# A nanobody against a Thermoflavifilum ACT domain-containing protein

The starting design was a nanobody that met its target, an ACT domain-containing protein from Thermoflavifilum, mainly through CDR2 and CDR3.

Target: MKKDFSFIVYADNSFGILNRMINAFNRRRIRIRTLMASEDEQNPHTGSAGFILYTTEDMMRKVKPQIEKFIEVDHTHYEEGTTAFYQYLQQLSVEK

Starting design: EVQLVESGGGLVQPGGSLRLSCTTSTSDFSKYSMGWYRQAPGKQRELVASITRKGIARYADSMKGRFTISRDNARNTVFLEMNNLTTEDTAVYYCNARLYLKYGGLESYWGQGTQVTVSS

Folding the sequences together gives this model.
């Protein structure tokens, strides 16, 4: 029932956006296994975060639109497993 | 593939104003975050302003409230209104369009640039 999900977020790098996302996960009792956040090298006003979340697919279907309702959040993506999270990390390394 | 066409550049006296426009070739314009960058001779390209697809505008600190970015999704166009120009604003101004892909990737497209020259 519970599985690992990669969850990738692109957002305006406003103060507090990361905390609000983490609070949304906590209120739904979604376990965060791993987190990486980074600024965009070309525009530091934007940034991204990758998560490995341990929860159900039903919960992912609920939390994704909740996160996307934040005005700061541009785009989110999730998929089952950890592969997309590690691909996200590799993309951050290549950009340097 | 997205093509970006900048317009509105030119020669202007110090204290003057210009309005730059950037029109895109895509019908999916509302999905893109847009930005204006500039590059003066011998300098690195720098961010001037950006606007998210949801309308959050941000500016480089050095613009001192003189520039305004806006977008018109119906016309697939982003604008940069520049006021109180000085010779330090002389540069090639580039339009940038960014689309975040569902797999964590980024598509980034650049226009050819439009020259802004501030000179007496």
């Amino acid at each position: 029932m519970k599985k690992d999900f990669s969850f990738i977020v692109y957002a305006d790098n406003s103060f507090g956006i990361l905390n609000r996302m983490i609070n949304a996960f906590n209120r739904r009792r979604i376990r965060i296994r791993t987190l990486m956040a980074s600024e965009d090298e070309q525009n530091p006003h934007t940034g991204s975060a990758g998560f490995i979340l341990y929860t159900t697919e039903d919960m992912m279907r609920k939390v994704k639109p909740q996160i996307e309702k934040f005005i700061e959040v541009d785009h989110t993506h999730y998929e089952e497993g950890t592969t997309a999270f590690y691909q996200y990390l590799q993309q951050l390394s290549v950009e340097k | 593939e997205v093509q970006l066409v900048e317009s509105g550049g030119g020669l202007v006296q110090p204290g003057g104003s210009l309005r730059l426009s950037c029109t895109t070739s895509t019908s999916d314009f509302s999905k893109y975050s847009m930005g204006w960058y500039r590059q003066a001779p011998g300098k690195q390209r720098e961010l001037v302003a950006s606007i998210t697809r949801k309308g959050i505008a941000r500016y480089a600190d050095s613009m001192k409230g003189r520039f305004t970015i806006s977008r018109d999704n119906a016309r697939n166009t982003v604008f940069l209104e520049m006021n109180n120009l000085t010779t330090e604003d002389t540069a090639v101004y580039y339009c940038n369009a960014r689309l975040y892909l569902k797999y964590g990737g980024l598509e980034s497209y650049w226009g050819q640039g439009t020259q802004v020259t501030v000179s007496s």

All structures, and all verdicts on whether binding rose, fell or held, were computed rather than measured. Numbering is sequential along each chain, not by an antibody scheme.

In CDR2, binder R53 and R58 paired with target D74 and D12, while K54 and I56 lay against target I71. In CDR3, binder R98 paired with target D40, and the following stretch covered the strands carrying target Y10, H75 and H77. This design was the initial running best.

## CDR2 and CDR3 around target D12, H45 and H75

The first mutant, R58→K in CDR2 with K102→H in CDR3, had far lower predicted affinity. R58 had formed a salt bridge to target D12, hydrogen-bonded to S14 and rested against H45, while K102 had bonded to target H77 through its backbone. The mutant could not be placed reliably. Lysine may be unable to replace arginine's flat, multiply bonding head, but neither substitution was tested alone.

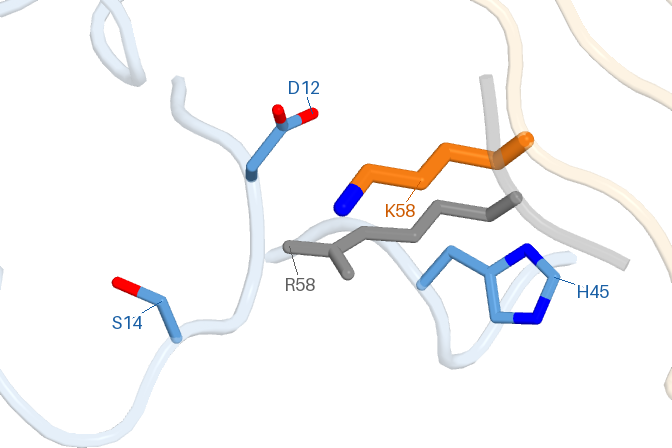
R58→K beside target D12, S14 and H45, with the old side chain gray, the new one orange and target residues blue. Dashes in these pictures mark polar contacts in a single prediction; the description keeps to bonds found in a majority of the models.

L101→Y in CDR3 left predicted affinity about the same and was not kept. Leucine had grazed target H75, and tyrosine only brushed Y10 and H75. Binder Y100 gained a hydrogen bond to target D40, perhaps offsetting its lost packing with H75 and the lost bond from binder K102 to target H77.

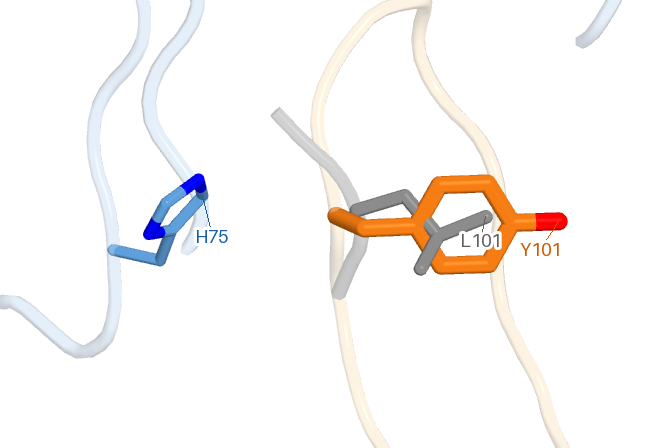
L101→Y beside target H75.

Y59→L in CDR2 performed on a par with the running best in silico and was set aside. A backbone hydrogen bond to target H45 faded to a glancing contact, suggesting that neither this bond nor the ring contributed much.

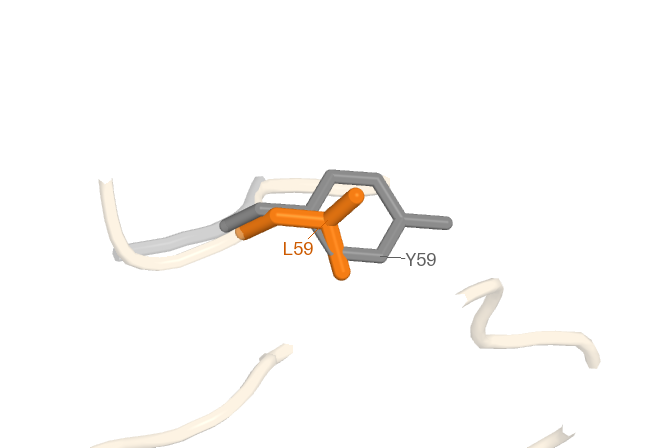
Y59→L, with no target residue close enough to draw.

Combining R58→P in CDR2 with Y100→L in CDR3 lowered predicted affinity sharply. No dependable complex emerged. Proline cannot reproduce arginine's bonds to target D12 and S14 and may distort the backbone, while leucine lacks the ring that had covered target Y10, D74 and H75. Either could have been responsible.

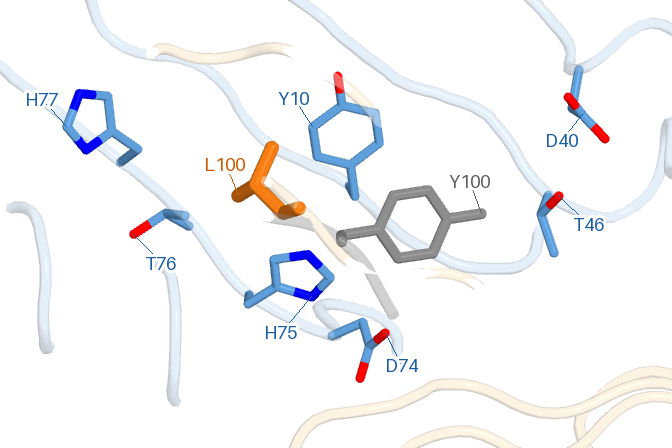
Y100→L among target Y10, D40, D74 and H75.

## Around target D74, H77 and N43

The CDR2 mutant R53→W underperformed severely in silico. Arginine had lain against target D74, forming a salt bridge with its side chain and a hydrogen bond with its backbone. Tryptophan yielded no reliable pose, plausibly because a bulky, neutral ring suits this acidic spot poorly.

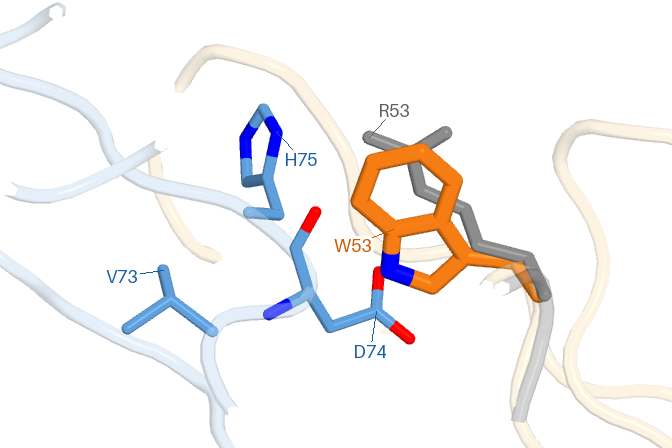
R53→W laid onto the earlier design's pose, near target V73, D74 and H75.

With R53→K in CDR2 and G104→E in CDR3, predicted affinity was much lower. The original residues had engaged target D74 and, through the glycine backbone, Y10; the mutant's placement was uncertain. Lysine preserves the charge, so the bulk and acidity of glutamate were the likelier problem, though this pair could not establish that.

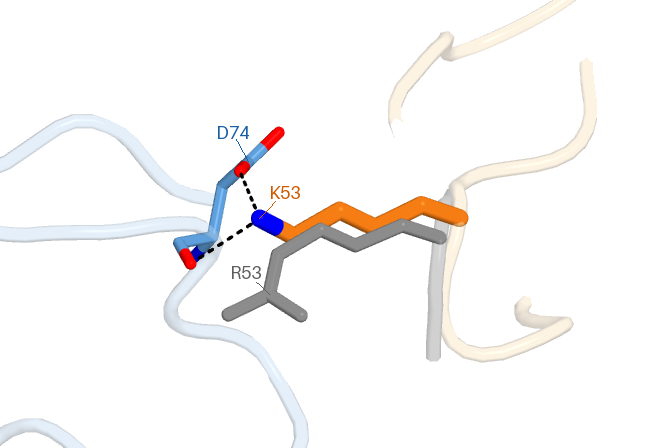
R53→K beside target D74.

K102→Q in CDR3 made little difference to predicted affinity and was not adopted. The backbone hydrogen bond to target H77 survived, suggesting that the lysine's charge was dispensable.

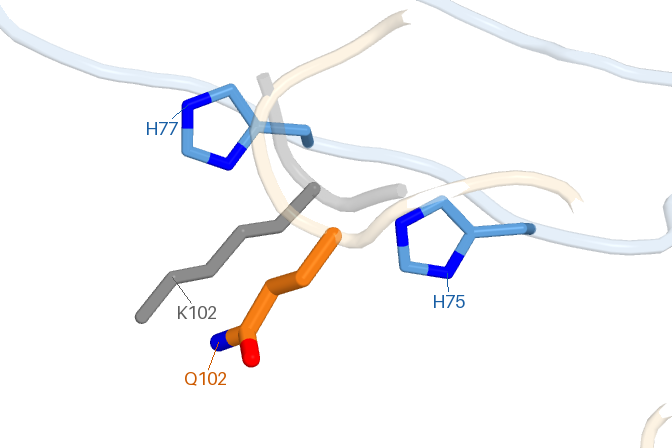
K102→Q beside target H75 and H77.

Pairing S50→A in CDR2 with G105→S in CDR3 gave a mutant that underperformed greatly in silico. Alanine removed the hydroxyl that had bonded to target N43, and serine may have constrained a backbone that had bonded to target Q91. Without a trustworthy pose or separate mutants, the cause stayed open.

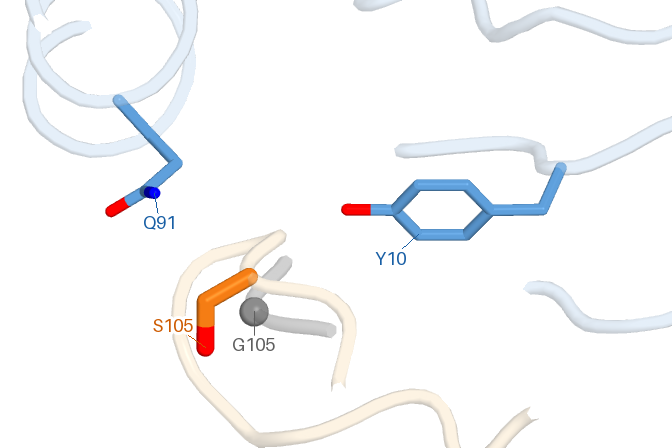
G105→S near target Y10 and Q91.

## CDR3 and the target's strands and helix

K102→G with L106→R, both in CDR3, raised predicted affinity, and this mutant became the running best. Leucine had made no consistent contact, whereas arginine formed salt bridges with target D40 and E95 and lay along E95. Glycine gave up the backbone bond to target H77 and only skimmed H75 and H77. Charge pairing was one possible explanation, but greater loop flexibility was another.

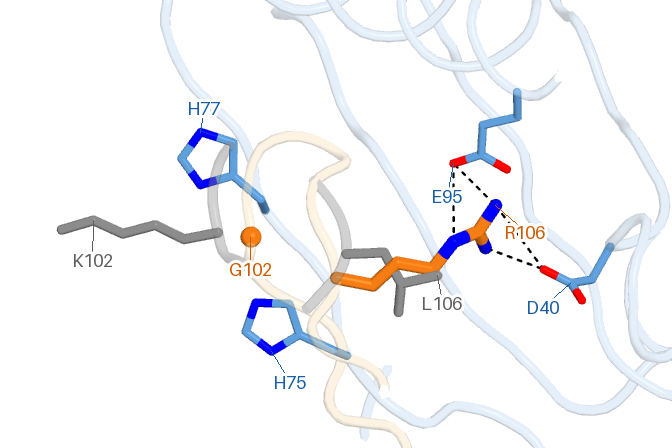
L106→R and K102→G with target D40, H75, H77 and E95.

R53→K in CDR2 with Y103→V in CDR3 roughly matched the new running best in silico and was not carried forward. Lysine reproduced arginine's contacts with target D74, adding to the suspicion of G104→E earlier. Valine settled against target H77, A84 and Q87, where tyrosine had by now only grazed H77. The backbone bond to target Y10 shifted from binder G104 to G102.

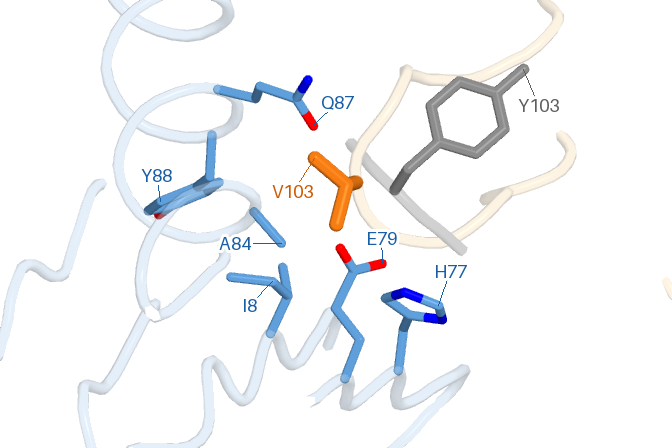
Y103→V among target H77, A84, Q87 and Y88.

## CDR2 and the target's loops

K54→L in CDR2 left predicted affinity far lower. Lysine had rested on target I71 and donated hydrogen bonds to the backbone of E68, F70 and V73, where a helix gives way to a loop. Leucine offers those carbonyls no donor, which probably explains why no convincing complex was found.

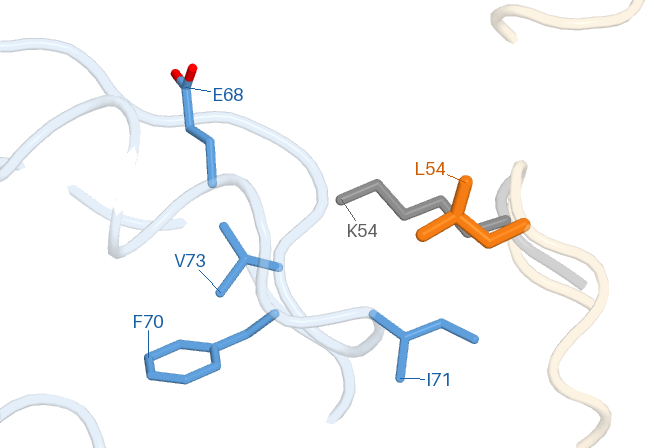
K54→L laid onto the earlier design's pose, near target E68, F70, I71 and V73.

R58→D, also in CDR2, underperformed by a wide margin in silico. Arginine had paired with target D12 and leaned on H45, whereas the mutant had no well-defined pose. A short acidic side chain would be expected to lose that packing and repel D12.

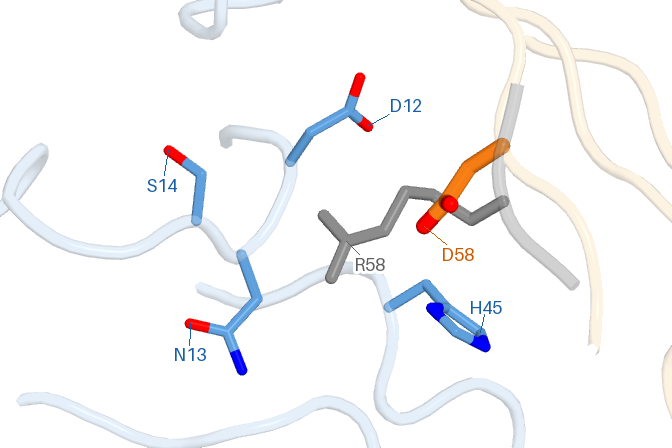
R58→D near target D12, N13, S14 and H45.

## Around target Y10, Q42 and I71

The CDR3 mutant carrying Y100→F and Y103→D outperformed the running best in silico and replaced it. The ring at position 100 stayed on target Y10 but traded D74 for T46. Position 103 went from brushing target H77 to brushing Y10, Q87, Y88 and Q91.

Elsewhere, binder Y37 and N96 gained hydrogen bonds to target Q42, and the binder's L101 backbone gained one to target Y10, although binder R53 lost its salt bridge. The benefit may have come from this broader resettling, and neither substitution could be credited alone.

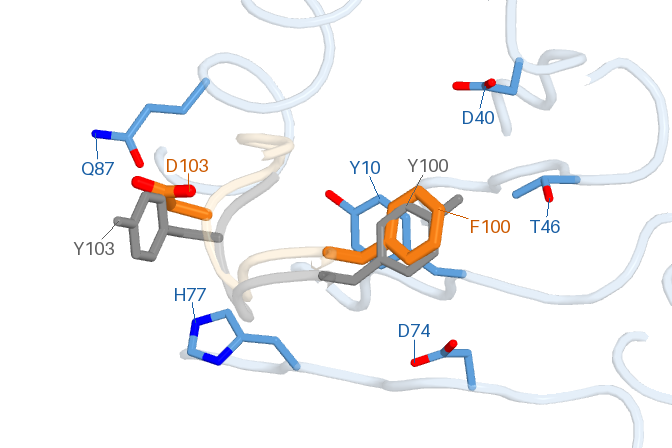
Y100→F and Y103→D with target Y10, T46, D74, H77 and Q87.

S50→T in CDR2 with R98→N in CDR3 brought a steep drop in predicted affinity. Serine had bonded to target N43, and arginine had engaged target D40 and Q42. The mutant's contacts could not be modelled with confidence. Shorter, neutral asparagine cannot form the salt bridge, though threonine's extra methyl may also have interfered.

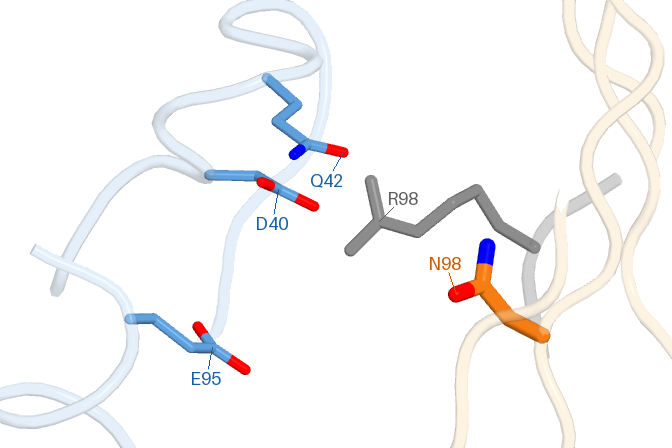
R98→N near target D40, Q42 and E95.

I56→N in CDR2 with G104→S in CDR3 underperformed heavily in silico. Isoleucine had nestled against target D12, I71 and E72, and the glycine backbone had bonded to target Y10. No reliable pose remained, which could reflect lost nonpolar packing, a more restricted loop, or both.

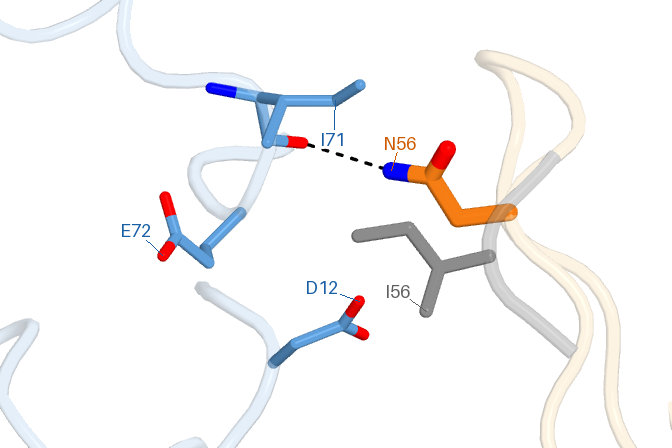
I56→N near target D12, I71 and E72.

When I56→N was paired with G105→S in CDR3, predicted affinity was again much lower. Asparagine exchanged isoleucine's packing for a hydrogen bond to the backbone of target I71, while serine, like glycine, scarcely met target Y10 and Q91. Binder R53 and F100 gained contacts with target D74, but binder S33, Y37 and R58 lost hydrogen bonds to target D74, Q42 and S14, respectively. I56→N was the shared suspect, although both mutants also replaced a glycine.

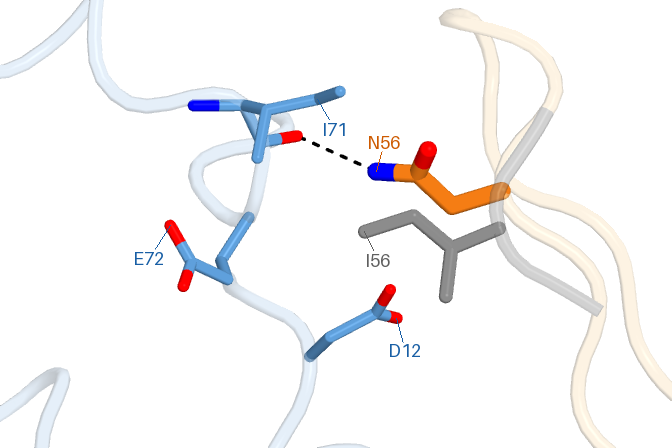
I56→N in this pairing, beside target D12, I71 and E72.

## CDR3 near target H75 and E95

L101→I in CDR3 gave higher predicted affinity and was carried forward. The residue lost its backbone bond to target Y10 and only brushed Y10 and H75. However, binder R53 regained its salt bridge to target D74, binder F100 settled against D74, and the binder's G102 backbone bonded to target H75. Isoleucine branches close to the backbone and may have helped by shaping the loop.

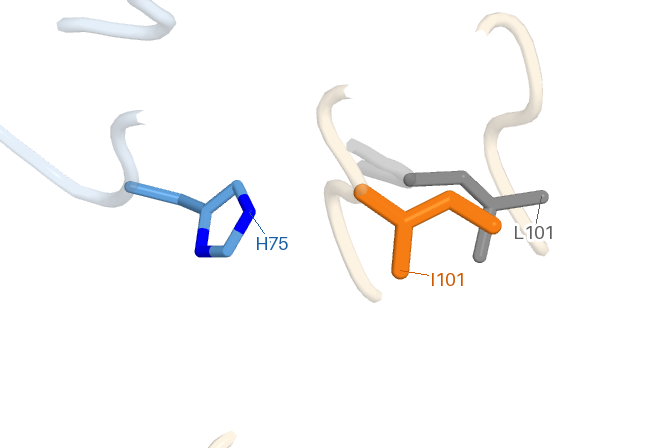
L101→I beside target H75.

After R106→V in CDR3, predicted affinity was essentially unchanged, and arginine was retained. Valine kept the packing against target Y10 but lost the salt bridges to D40 and E95. Those bridges therefore seemed to add little in this background, perhaps because pairing charges costs them favorable contact with water.

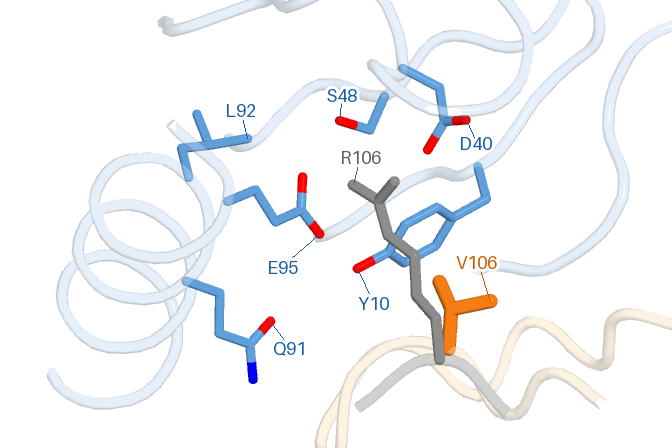
R106→V among target Y10, D40, Q91 and E95.

I101→Y with S108→N, both in CDR3, drew level with the running best in silico and was not kept. Tyrosine made only a marginal contact with target Y10, and asparagine preserved serine's hydrogen bond to target Q42. Binder R106 gained packing against target E95, while binder F100 lost it against target D74.

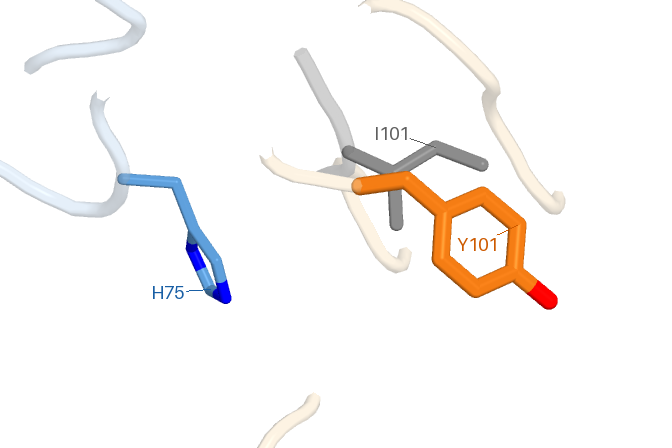
I101→Y beside target H75.

## The whole interface

The best design overall carried Y100→F, L101→I, K102→G, Y103→D and L106→R, all in CDR3. Its predicted affinity was far higher than the starting design's, although the interface was modelled with only moderate confidence.

Final design: EVQLVESGGGLVQPGGSLRLSCTTSTSDFSKYSMGWYRQAPGKQRELVASITRKGIARYADSMKGRFTISRDNARNTVFLEMNNLTTEDTAVYYCNARLFIGDGGRESYWGQGTQVTVSS

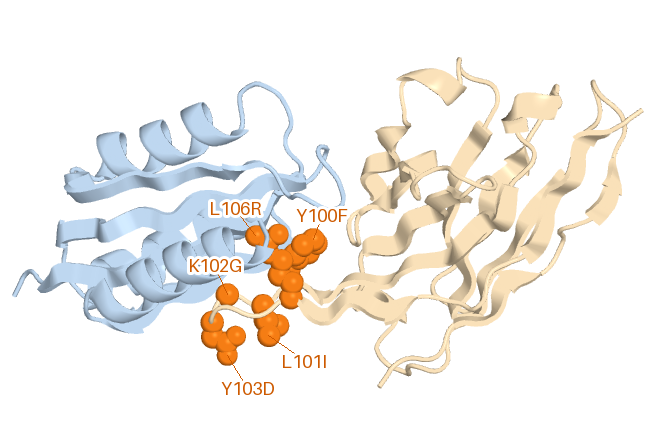
The final complex, with the target pale blue, the binder pale orange and side chains that differ from the start as orange spheres.

The predictions favored a basic CDR2: arginine or lysine at binder position 53 for target D74, lysine at 54 for the backbone around target F70, and arginine at 58 for target D12 and H45. Hydrophobic replacements at 53 and 54 and charge reversal at 58 were each very costly alone. Paired substitutions gave weaker grounds for keeping binder S50, nonpolar I56, R98 and the glycines at 104 and 105.

In CDR3, the predictions favored an aromatic ring at 100 over target Y10 and isoleucine at 101, in a loop carrying G102 and D103. Arginine or valine served at 106, both lying against Y10. Target Q42 was enclosed by binder N96, R98 and S108, together with framework Y37 and W110. Overall, the models supported varying binder positions 100–103 and 106 while preserving the CDR2 charges and avoiding added side chains at 104 and 105.